# Nanobody variants against a Nitrososphaeria response regulator

The target was a response regulator from Nitrososphaeria.

Target sequence: MNTIMKVLIVDDNQDITGLLSKFLKAKGFENVVTNDPRDGLERIKEENYDVVLLDISMPEMSGIDIIQTLEREKILKDQKIVIFSATAFTTSQINDLLKKEGIQGCLKKPIQLNELLTAITS

Starting nanobody, numbered sequentially along the chain: QLQLVESGGGLVQAGGSLRLSCTASGRTSVMGWFRQGPGKEREFVALIIQMHRTTYYADSVKGRFTISRDNAKNTLYLQMNSLKSEDTAVYYCAAPFSWTTDPDYFTYWGKGTRVTVSS

The predicted pose of the binder on its target:
């Protein structure tokens, strides 16, 4: 197969995005990193990615705002988003996201790279 | 709307074997088994990620229990060998809304099937 999967990584933590970008490149994925949630939202709306990795624990609820905006604009269902969650979110909050069409799954921080790979390819 | 129905529980002597089944009404990305023994909290037993057939087991059952899936029948199995009295529990089939390996986000549950291991 000559098709390369393209992944968008949206997370304000440069150490995390750097690590994930290197890992994904080594596994043969094309990837784009953004540490700015506004840029992340624009890229999701204007470009085509096979998977979007989205940190919902970014400041000012910006990760949740991205999902809500995509849902309001009726484009969330066409996405494949794997969310990064943190302990600050309740089980109910996470489950509400997981049942939305377009949300493919979640990984708790700290991210285990083997689970990331299986989530992306699932 | 996912429905999970367990079967195969029963009484078995220590050292024996038993195979549990769970039929799902729809497709899921991850399925698992949990159990609740007398006077204990519900605990994780095993899970399988359908796409990759990757399995995870609780330490207490490694080497004795095997989780597997028949995709054609949409059925999850738990083969339990070398059973101990400590394995006595109600066993539950469970699944999350979407992909996760975190037991906290498993939201669909069956009614359970009772396994009793006698000495």

All structures and binding effects described here were predicted by computation, and none was measured.

## Binder positions facing the target's helices

Step 1 made the change Trp99Tyr in the starting design, the initial reference. In a word, the prediction was worse. The binder's Trp99 had rested against target Leu107, Glu115, Thr118 and Ala119, hydrogen-bonded to Ser122, and paired its backbone with those of Gln104 and Cys106. The variant could not be placed reliably, so it was only an inference that the smaller ring filled this site less well.

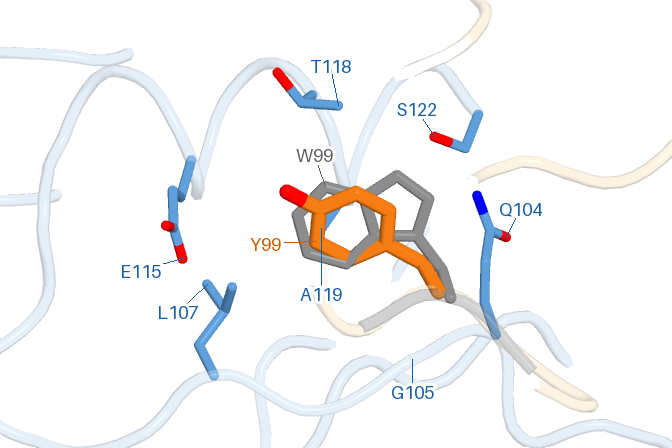
Trp99Tyr is shown with the old side chain gray, the new one orange and target residues blue, including Leu107, Glu115, Thr118 and Ser122. In every panel, a dashed line is a polar contact in that particular model; some don't hold up in repeat predictions, and the text doesn't count them.

Step 2 combined Met51Leu, His52Leu and Thr107Gln. Versus the reference, it was predicted to bind worse. Binder Met51 had leaned on target Ser122, while binder Thr107 only grazed target Asn95. Binder His52 had packed against target Thr118 and Thr121, making a hydrogen bond to the latter that a leucine side chain cannot form. That may have mattered, but no dependable pose emerged to show it.

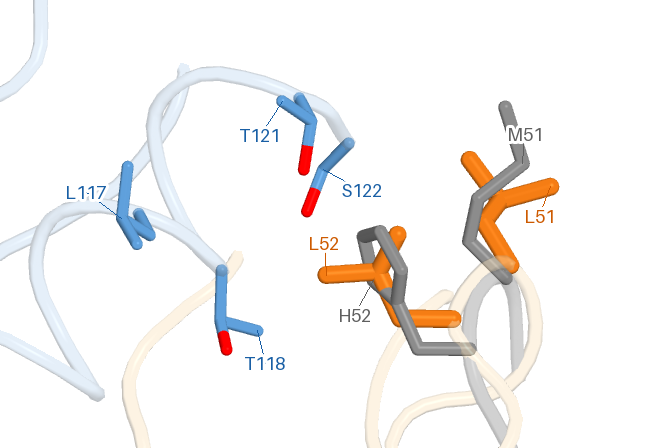
His52Leu and Met51Leu are shown beside target Leu117, Thr118, Thr121 and Ser122.

Step 3 introduced Thr54Ser, Phe97Glu and Trp99Tyr. As modelled, this variant probably bound the target worse than the reference. Binder Thr54 had made no lasting contact, whereas Phe97 had covered target Asn95, Leu98 and Lys99. The variant's placement was uncertain, and since Trp99Tyr had been unfavorable alone, any cost of trading the phenyl ring for a carboxylate could not be separated out.

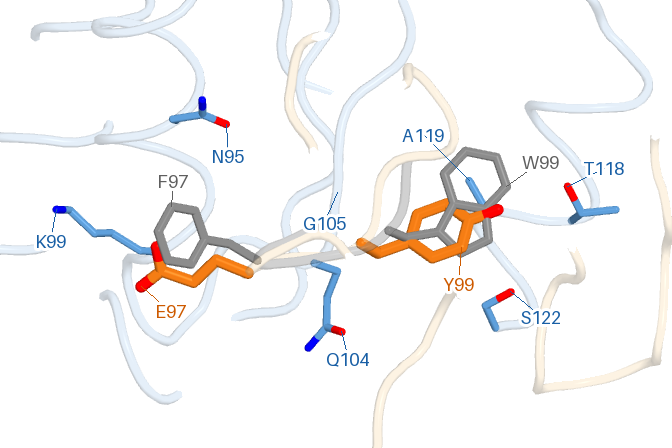
Trp99Tyr and Phe97Glu are laid onto the earlier design's pose, near target Asn95, Lys99, Thr118 and Ser122.

Step 4 tried Tyr56Arg, whose predicted affinity probably sank below that of the reference. Binder Tyr56 had only brushed target Asn114 and Glu115. An arginine near a glutamate might have been expected to form a salt bridge, but there was no trustworthy pose, and the light original contacts did not explain the result.

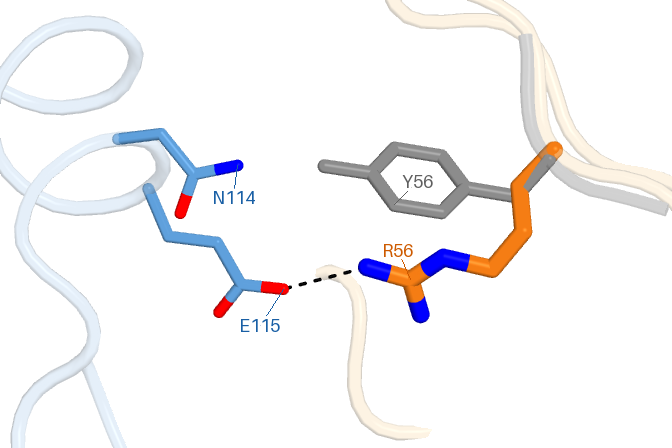
Tyr56Arg is shown next to target Asn114 and Glu115.

## The target's Thr91 to Lys99 helix and adjoining loop

Step 5 brought together Phe97Tyr, Ser98Lys and Tyr105Leu. The computed interface was likely far better than that of the reference. Binder Ser98 had hydrogen-bonded to the backbone of target Leu98. The lysine kept that bond, added others to the backbones of target Lys100 and Ile103, and lay against Gln104. Backbone carbonyls are often exposed where a helix ends in a loop, which plausibly suited a positive amine on a long side chain.

Binder Tyr97 retained the packing on target Asn95, Leu98 and Lys99. Binder Leu105 stayed on target Thr91 and Ile94 but gave up the tyrosine's reach to Leu98 and Cys106. No change was tested alone, so the gain belonged to the set, and all three were carried forward as the new reference.

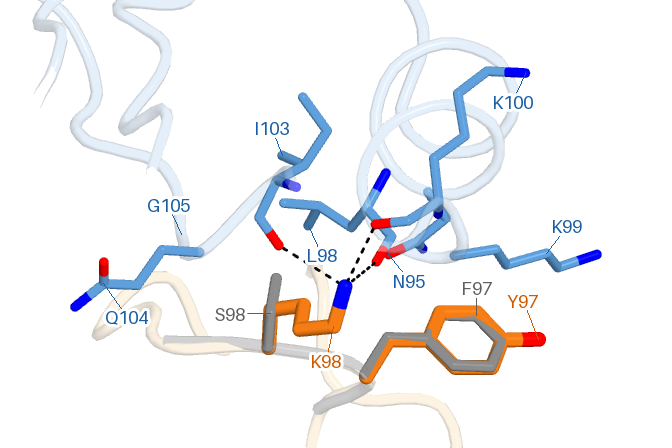
Ser98Lys and Phe97Tyr are shown with target Asn95, Leu98, Lys99, Lys100, Ile103 and Gln104.

Step 6 made Tyr97Arg, Asp102Glu and Asp104Leu, which were likely detrimental to predicted binding relative to the reference. Binder Arg97 packed only against target Lys99, losing Asn95 and Leu98, perhaps because a flexible chain covered the helix less well than a ring. Binder Glu102 preserved the salt bridge to target Lys108, and binder position 104 remained peripheral. Elsewhere, binder Tyr56 gained a hydrogen bond to target Glu115, while binder His52 lost its bond to the target's Thr118 backbone and its packing on Thr121.

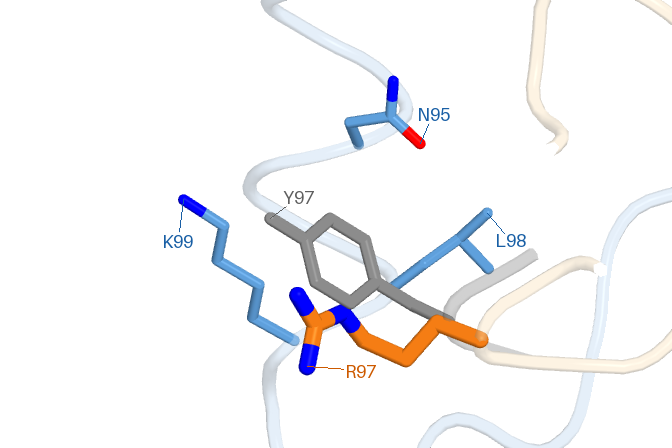
Tyr97Arg is shown against target Asn95, Leu98 and Lys99.

Step 7 tested Lys98Arg alone, and the one-word prediction against the reference was worse. The arginine still bonded to the backbones of target Leu98 and Ile103 but no longer to Lys100, and binder His52 lost its bond to the target's Thr118 backbone. With the charge unchanged, this suggested that a compact amine fitted the loop better than a broad, flat guanidinium group.

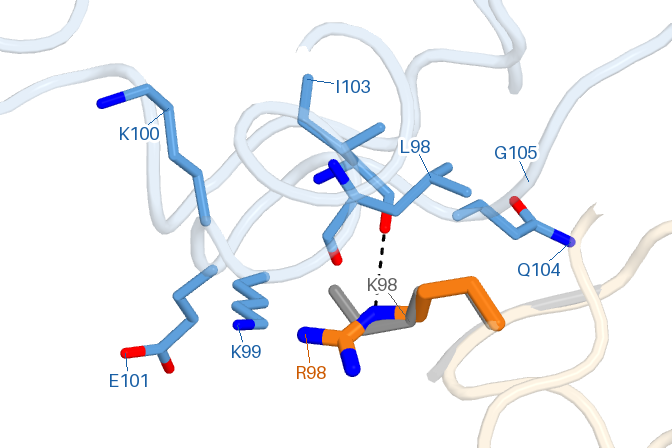
Lys98Arg is shown with target Leu98, Lys100, Ile103 and Gln104.

Step 8 combined Asp102Gly, Asp104Tyr and Leu105Ile. Compared with the reference, it was expected to bind far worse. Glycine removed the carboxylate that had paired with target Lys108 and may have loosened the binder's loop. Isoleucine altered the branching of the side chain facing target Thr91 and Ile94, while binder Asp104 had scarcely met Thr91. Without a reliable pose, the cause stayed open.

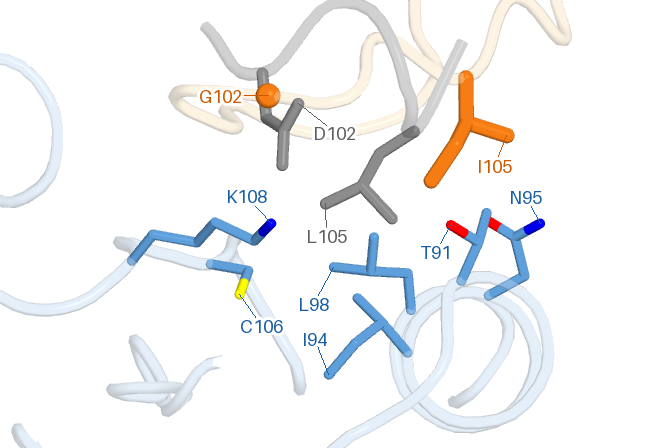
Leu105Ile and Asp102Gly are shown near target Thr91, Ile94, Cys106 and Lys108.

## Around the target's C-terminal helix

Step 9 introduced Gln50Trp. This variant probably bound the target better than the reference, according to the prediction. Neither residue at binder position 50 touched the target consistently, and target Thr118 lost both its packing with binder Ile49 and its backbone bond to binder His52. The contacts therefore did not explain the gain. Trp50 was carried forward into the reference.

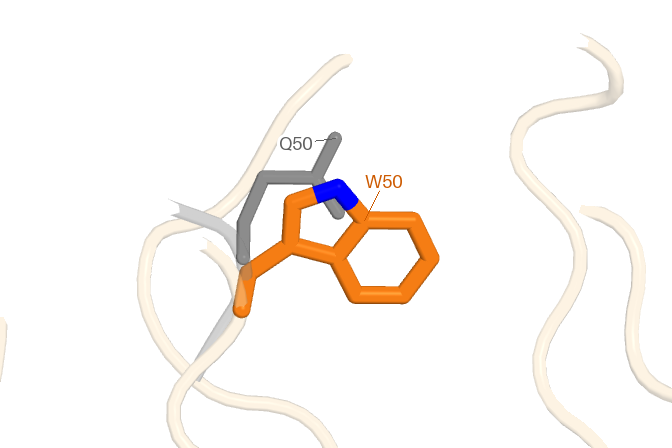
Gln50Trp is shown with no target residue close enough to be drawn.

Step 10 made Met51Asn, Trp99Tyr and Thr101Ser, and the computed affinity probably fell far below that of the reference. Binder Tyr99 kept the backbone pairing but hydrogen-bonded to target Glu115 instead of Ser122, and binder Ser101 kept its bond to Glu115 without the threonine's packing. Binder Asn51 left target Ser122, and binder His52 lost its hold on target Thr121 and Ser122. Although binder Ile49 gained packing on target Glu115 and Thr118, the nanobody seemed to have released the helix tip.

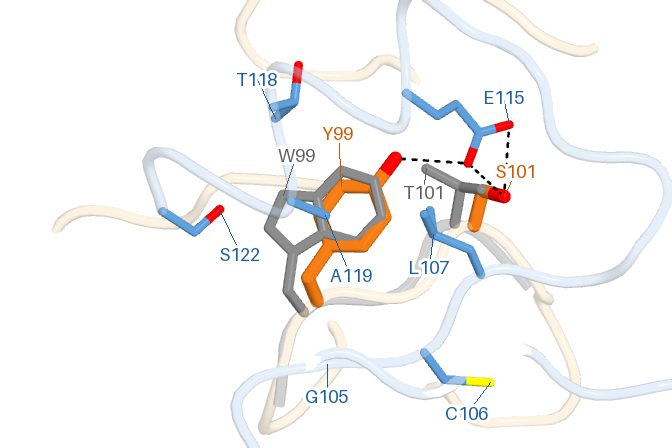
Trp99Tyr and Thr101Ser are shown with target Cys106, Leu107, Glu115, Thr118 and Ser122.

Step 11 joined Lys98Arg, Trp99Tyr and Thr101Ser. The modelled interface was likely far worse than the reference's. The original residues had engaged the target's loop, strand and C-terminal helix, and the variant found no convincing pose. Each change looked conservative, but the first two had each been unfavorable alone, and their costs may have accumulated.

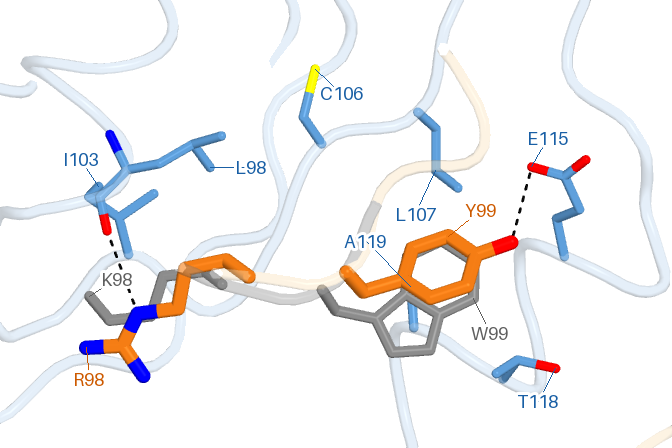
Trp99Tyr and Lys98Arg are shown among target Leu98, Ile103, Leu107, Glu115 and Thr118.

Step 12 tried Trp99Phe, which was likely very detrimental to predicted binding relative to the reference. Phenylalanine still lay against target Leu107, Glu115, Thr118 and Ala119, but the hydrogen bond to Ser122 and the backbone bond to Gln104 disappeared. Binder His52 gained a bond to target Thr118 while losing Thr121 and Ser122. A smaller ring with no hydrogen-bond donor apparently could not stand in for the indole.

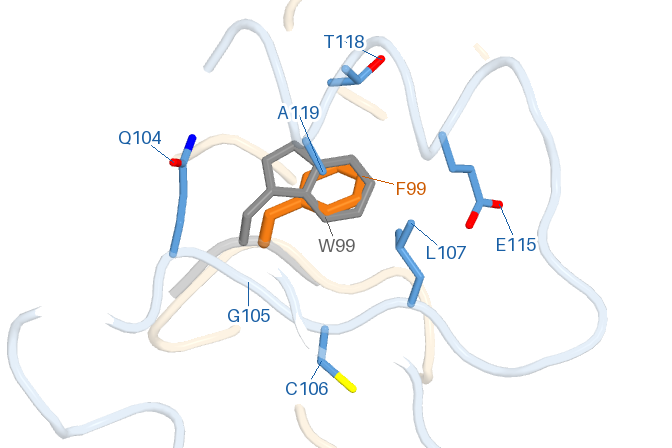
Trp99Phe is shown with target Gln104, Cys106, Leu107, Glu115, Thr118 and Ala119.

## The central binder loop and its flanks

Step 13 combined Tyr97Glu, Lys98Arg and Thr107Asp. Put briefly, the prediction was far worse than for the reference. The changes removed the ring lying on target Asn95, Leu98 and Lys99, repeated the unfavorable arginine, and put an acid where threonine had skimmed target Asn95. Lost helix packing was a plausible contributor, though the variant could not be positioned with confidence.

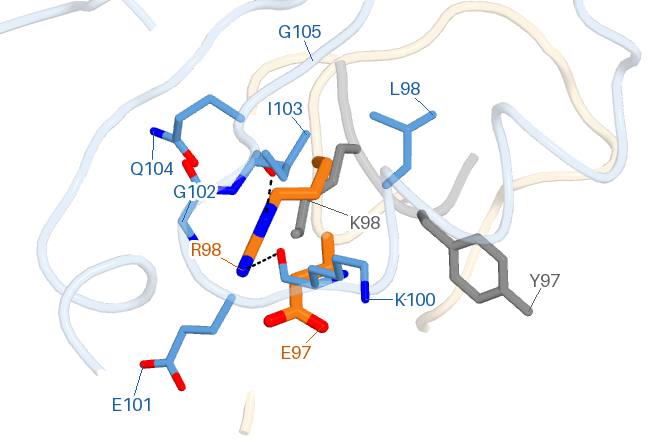
Lys98Arg and Tyr97Glu are shown beside target Leu98, Lys100, Glu101, Ile103 and Gln104.

Step 14 repeated Trp99Tyr alone. Versus the current reference, it was predicted to bind worse. Tyrosine preserved the backbone pairing with target Gln104 and Cys106 and touched Thr118, Ala119 and Ser122, while binder Ile49 regained target Thr118. However, the packing on target Leu107 and Glu115 and the hydrogen bond to Ser122 were gone, suggesting that spanning this site took the larger indole.

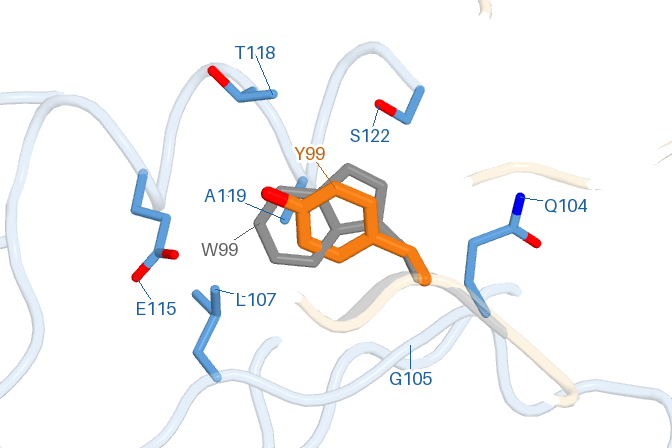
Trp99Tyr is shown near target Gln104, Leu107, Glu115, Ala119 and Ser122.

Step 15 made Met51Gln. As modelled, the variant probably bound about as well as the reference, and it was not carried forward. Packing on target Ser122 gave way to a hydrogen bond with the Thr121 backbone, and binder Ile49 again met target Thr118. This edge position appeared to tolerate a polar side chain.

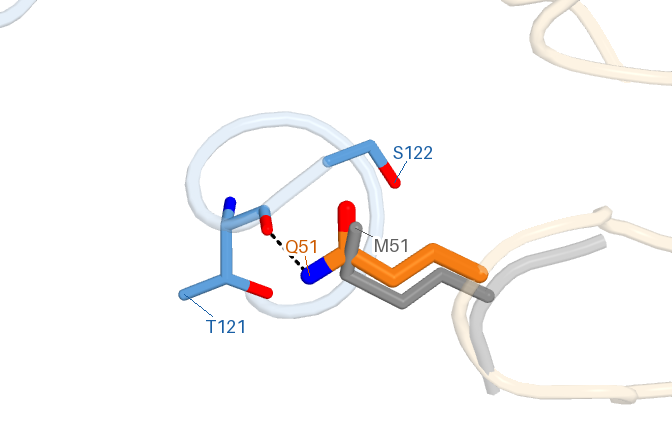
Met51Gln is shown beside target Thr121 and Ser122.

Step 16 introduced Tyr56Thr, Tyr97Asp and Leu105Ile, and the expected affinity probably dropped far below that of the reference. In the reference, binder Tyr56 hydrogen-bonded to target Glu115, while binder Tyr97 and Leu105 lay along the target's Thr91 to Lys99 helix. Threonine and aspartate may have been too short to replace the tyrosines, but no firm pose was available and the effects could not be separated.

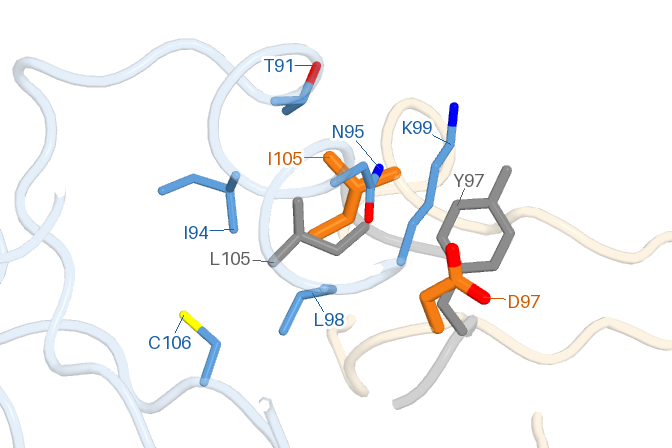
Leu105Ile and Tyr97Asp are laid onto the earlier design's pose, by target Thr91, Ile94, Asn95, Leu98 and Lys99.

Step 17 combined Met51Glu, Arg53Gly and Thr107Ala. The predicted interface was likely better than that of the reference, and all three changes were kept. Binder Glu51 only grazed target Ser122, where methionine had packed, and binder Ala107 lost the faint contact with target Asn95. Binder position 53 had no persistent contact before or after. The binder's net charge became more negative, but the contacts did not account for the improvement.

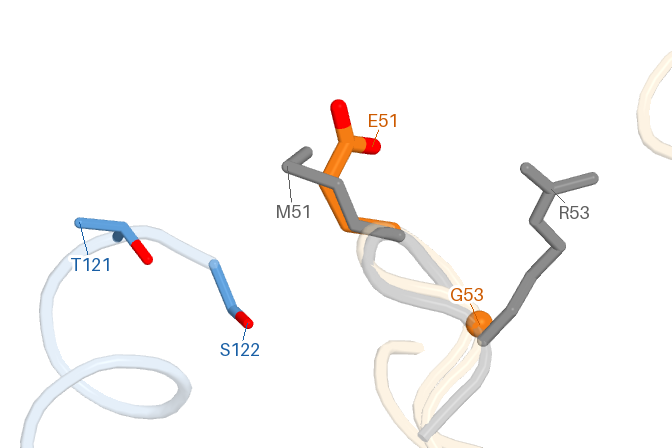
Met51Glu and Arg53Gly are shown with target Thr121 and Ser122.

## The whole interface

The step 17 variant ranked best overall, with a confidently modelled interface and far better predicted binding than the start. It carried Gln50Trp, Met51Glu, Arg53Gly, Phe97Tyr, Ser98Lys, Tyr105Leu and Thr107Ala.

Final sequence: QLQLVESGGGLVQAGGSLRLSCTASGRTSVMGWFRQGPGKEREFVALIIWEHGTTYYADSVKGRFTISRDNAKNTLYLQMNSLKSEDTAVYYCAAPYKWTTDPDLFAYWGKGTRVTVSS

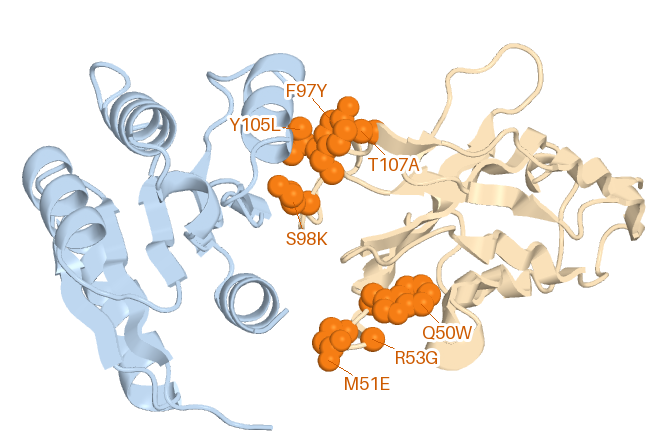
The final complex is shown with the target pale blue, the binder pale orange and the side chains that differ from the start as orange spheres.

The predictions favored an interface built on binder positions 97 to 99. It had an aromatic ring at 97 against target Asn95, Leu98 and Lys99, and a lysine at 98 bonding to the backbone where that helix ended. A tryptophan at 99 paired its backbone with target Gln104 and Cys106 while its indole spanned from Leu107 to Ser122.

Around this core, the favored design had binder His52 on target Thr118 and Thr121, the hydroxyl-bearing binder Tyr56 and Thr101 at target Glu115, an acid at binder 102 opposite target Lys108, and binder Leu105 on target Thr91 and Ile94. Apart from Tyr56, these were changed only in groups, so their requirements were less certain. Binder position 51 accepted polar residues, and Trp50 was favored without a clear structural reason.

The predictions argued against tyrosine or phenylalanine at binder position 99 and arginine at 98 or 56. On the evidence of combined changes, they also disfavored a charged residue at 97 and removal of the acid at 102.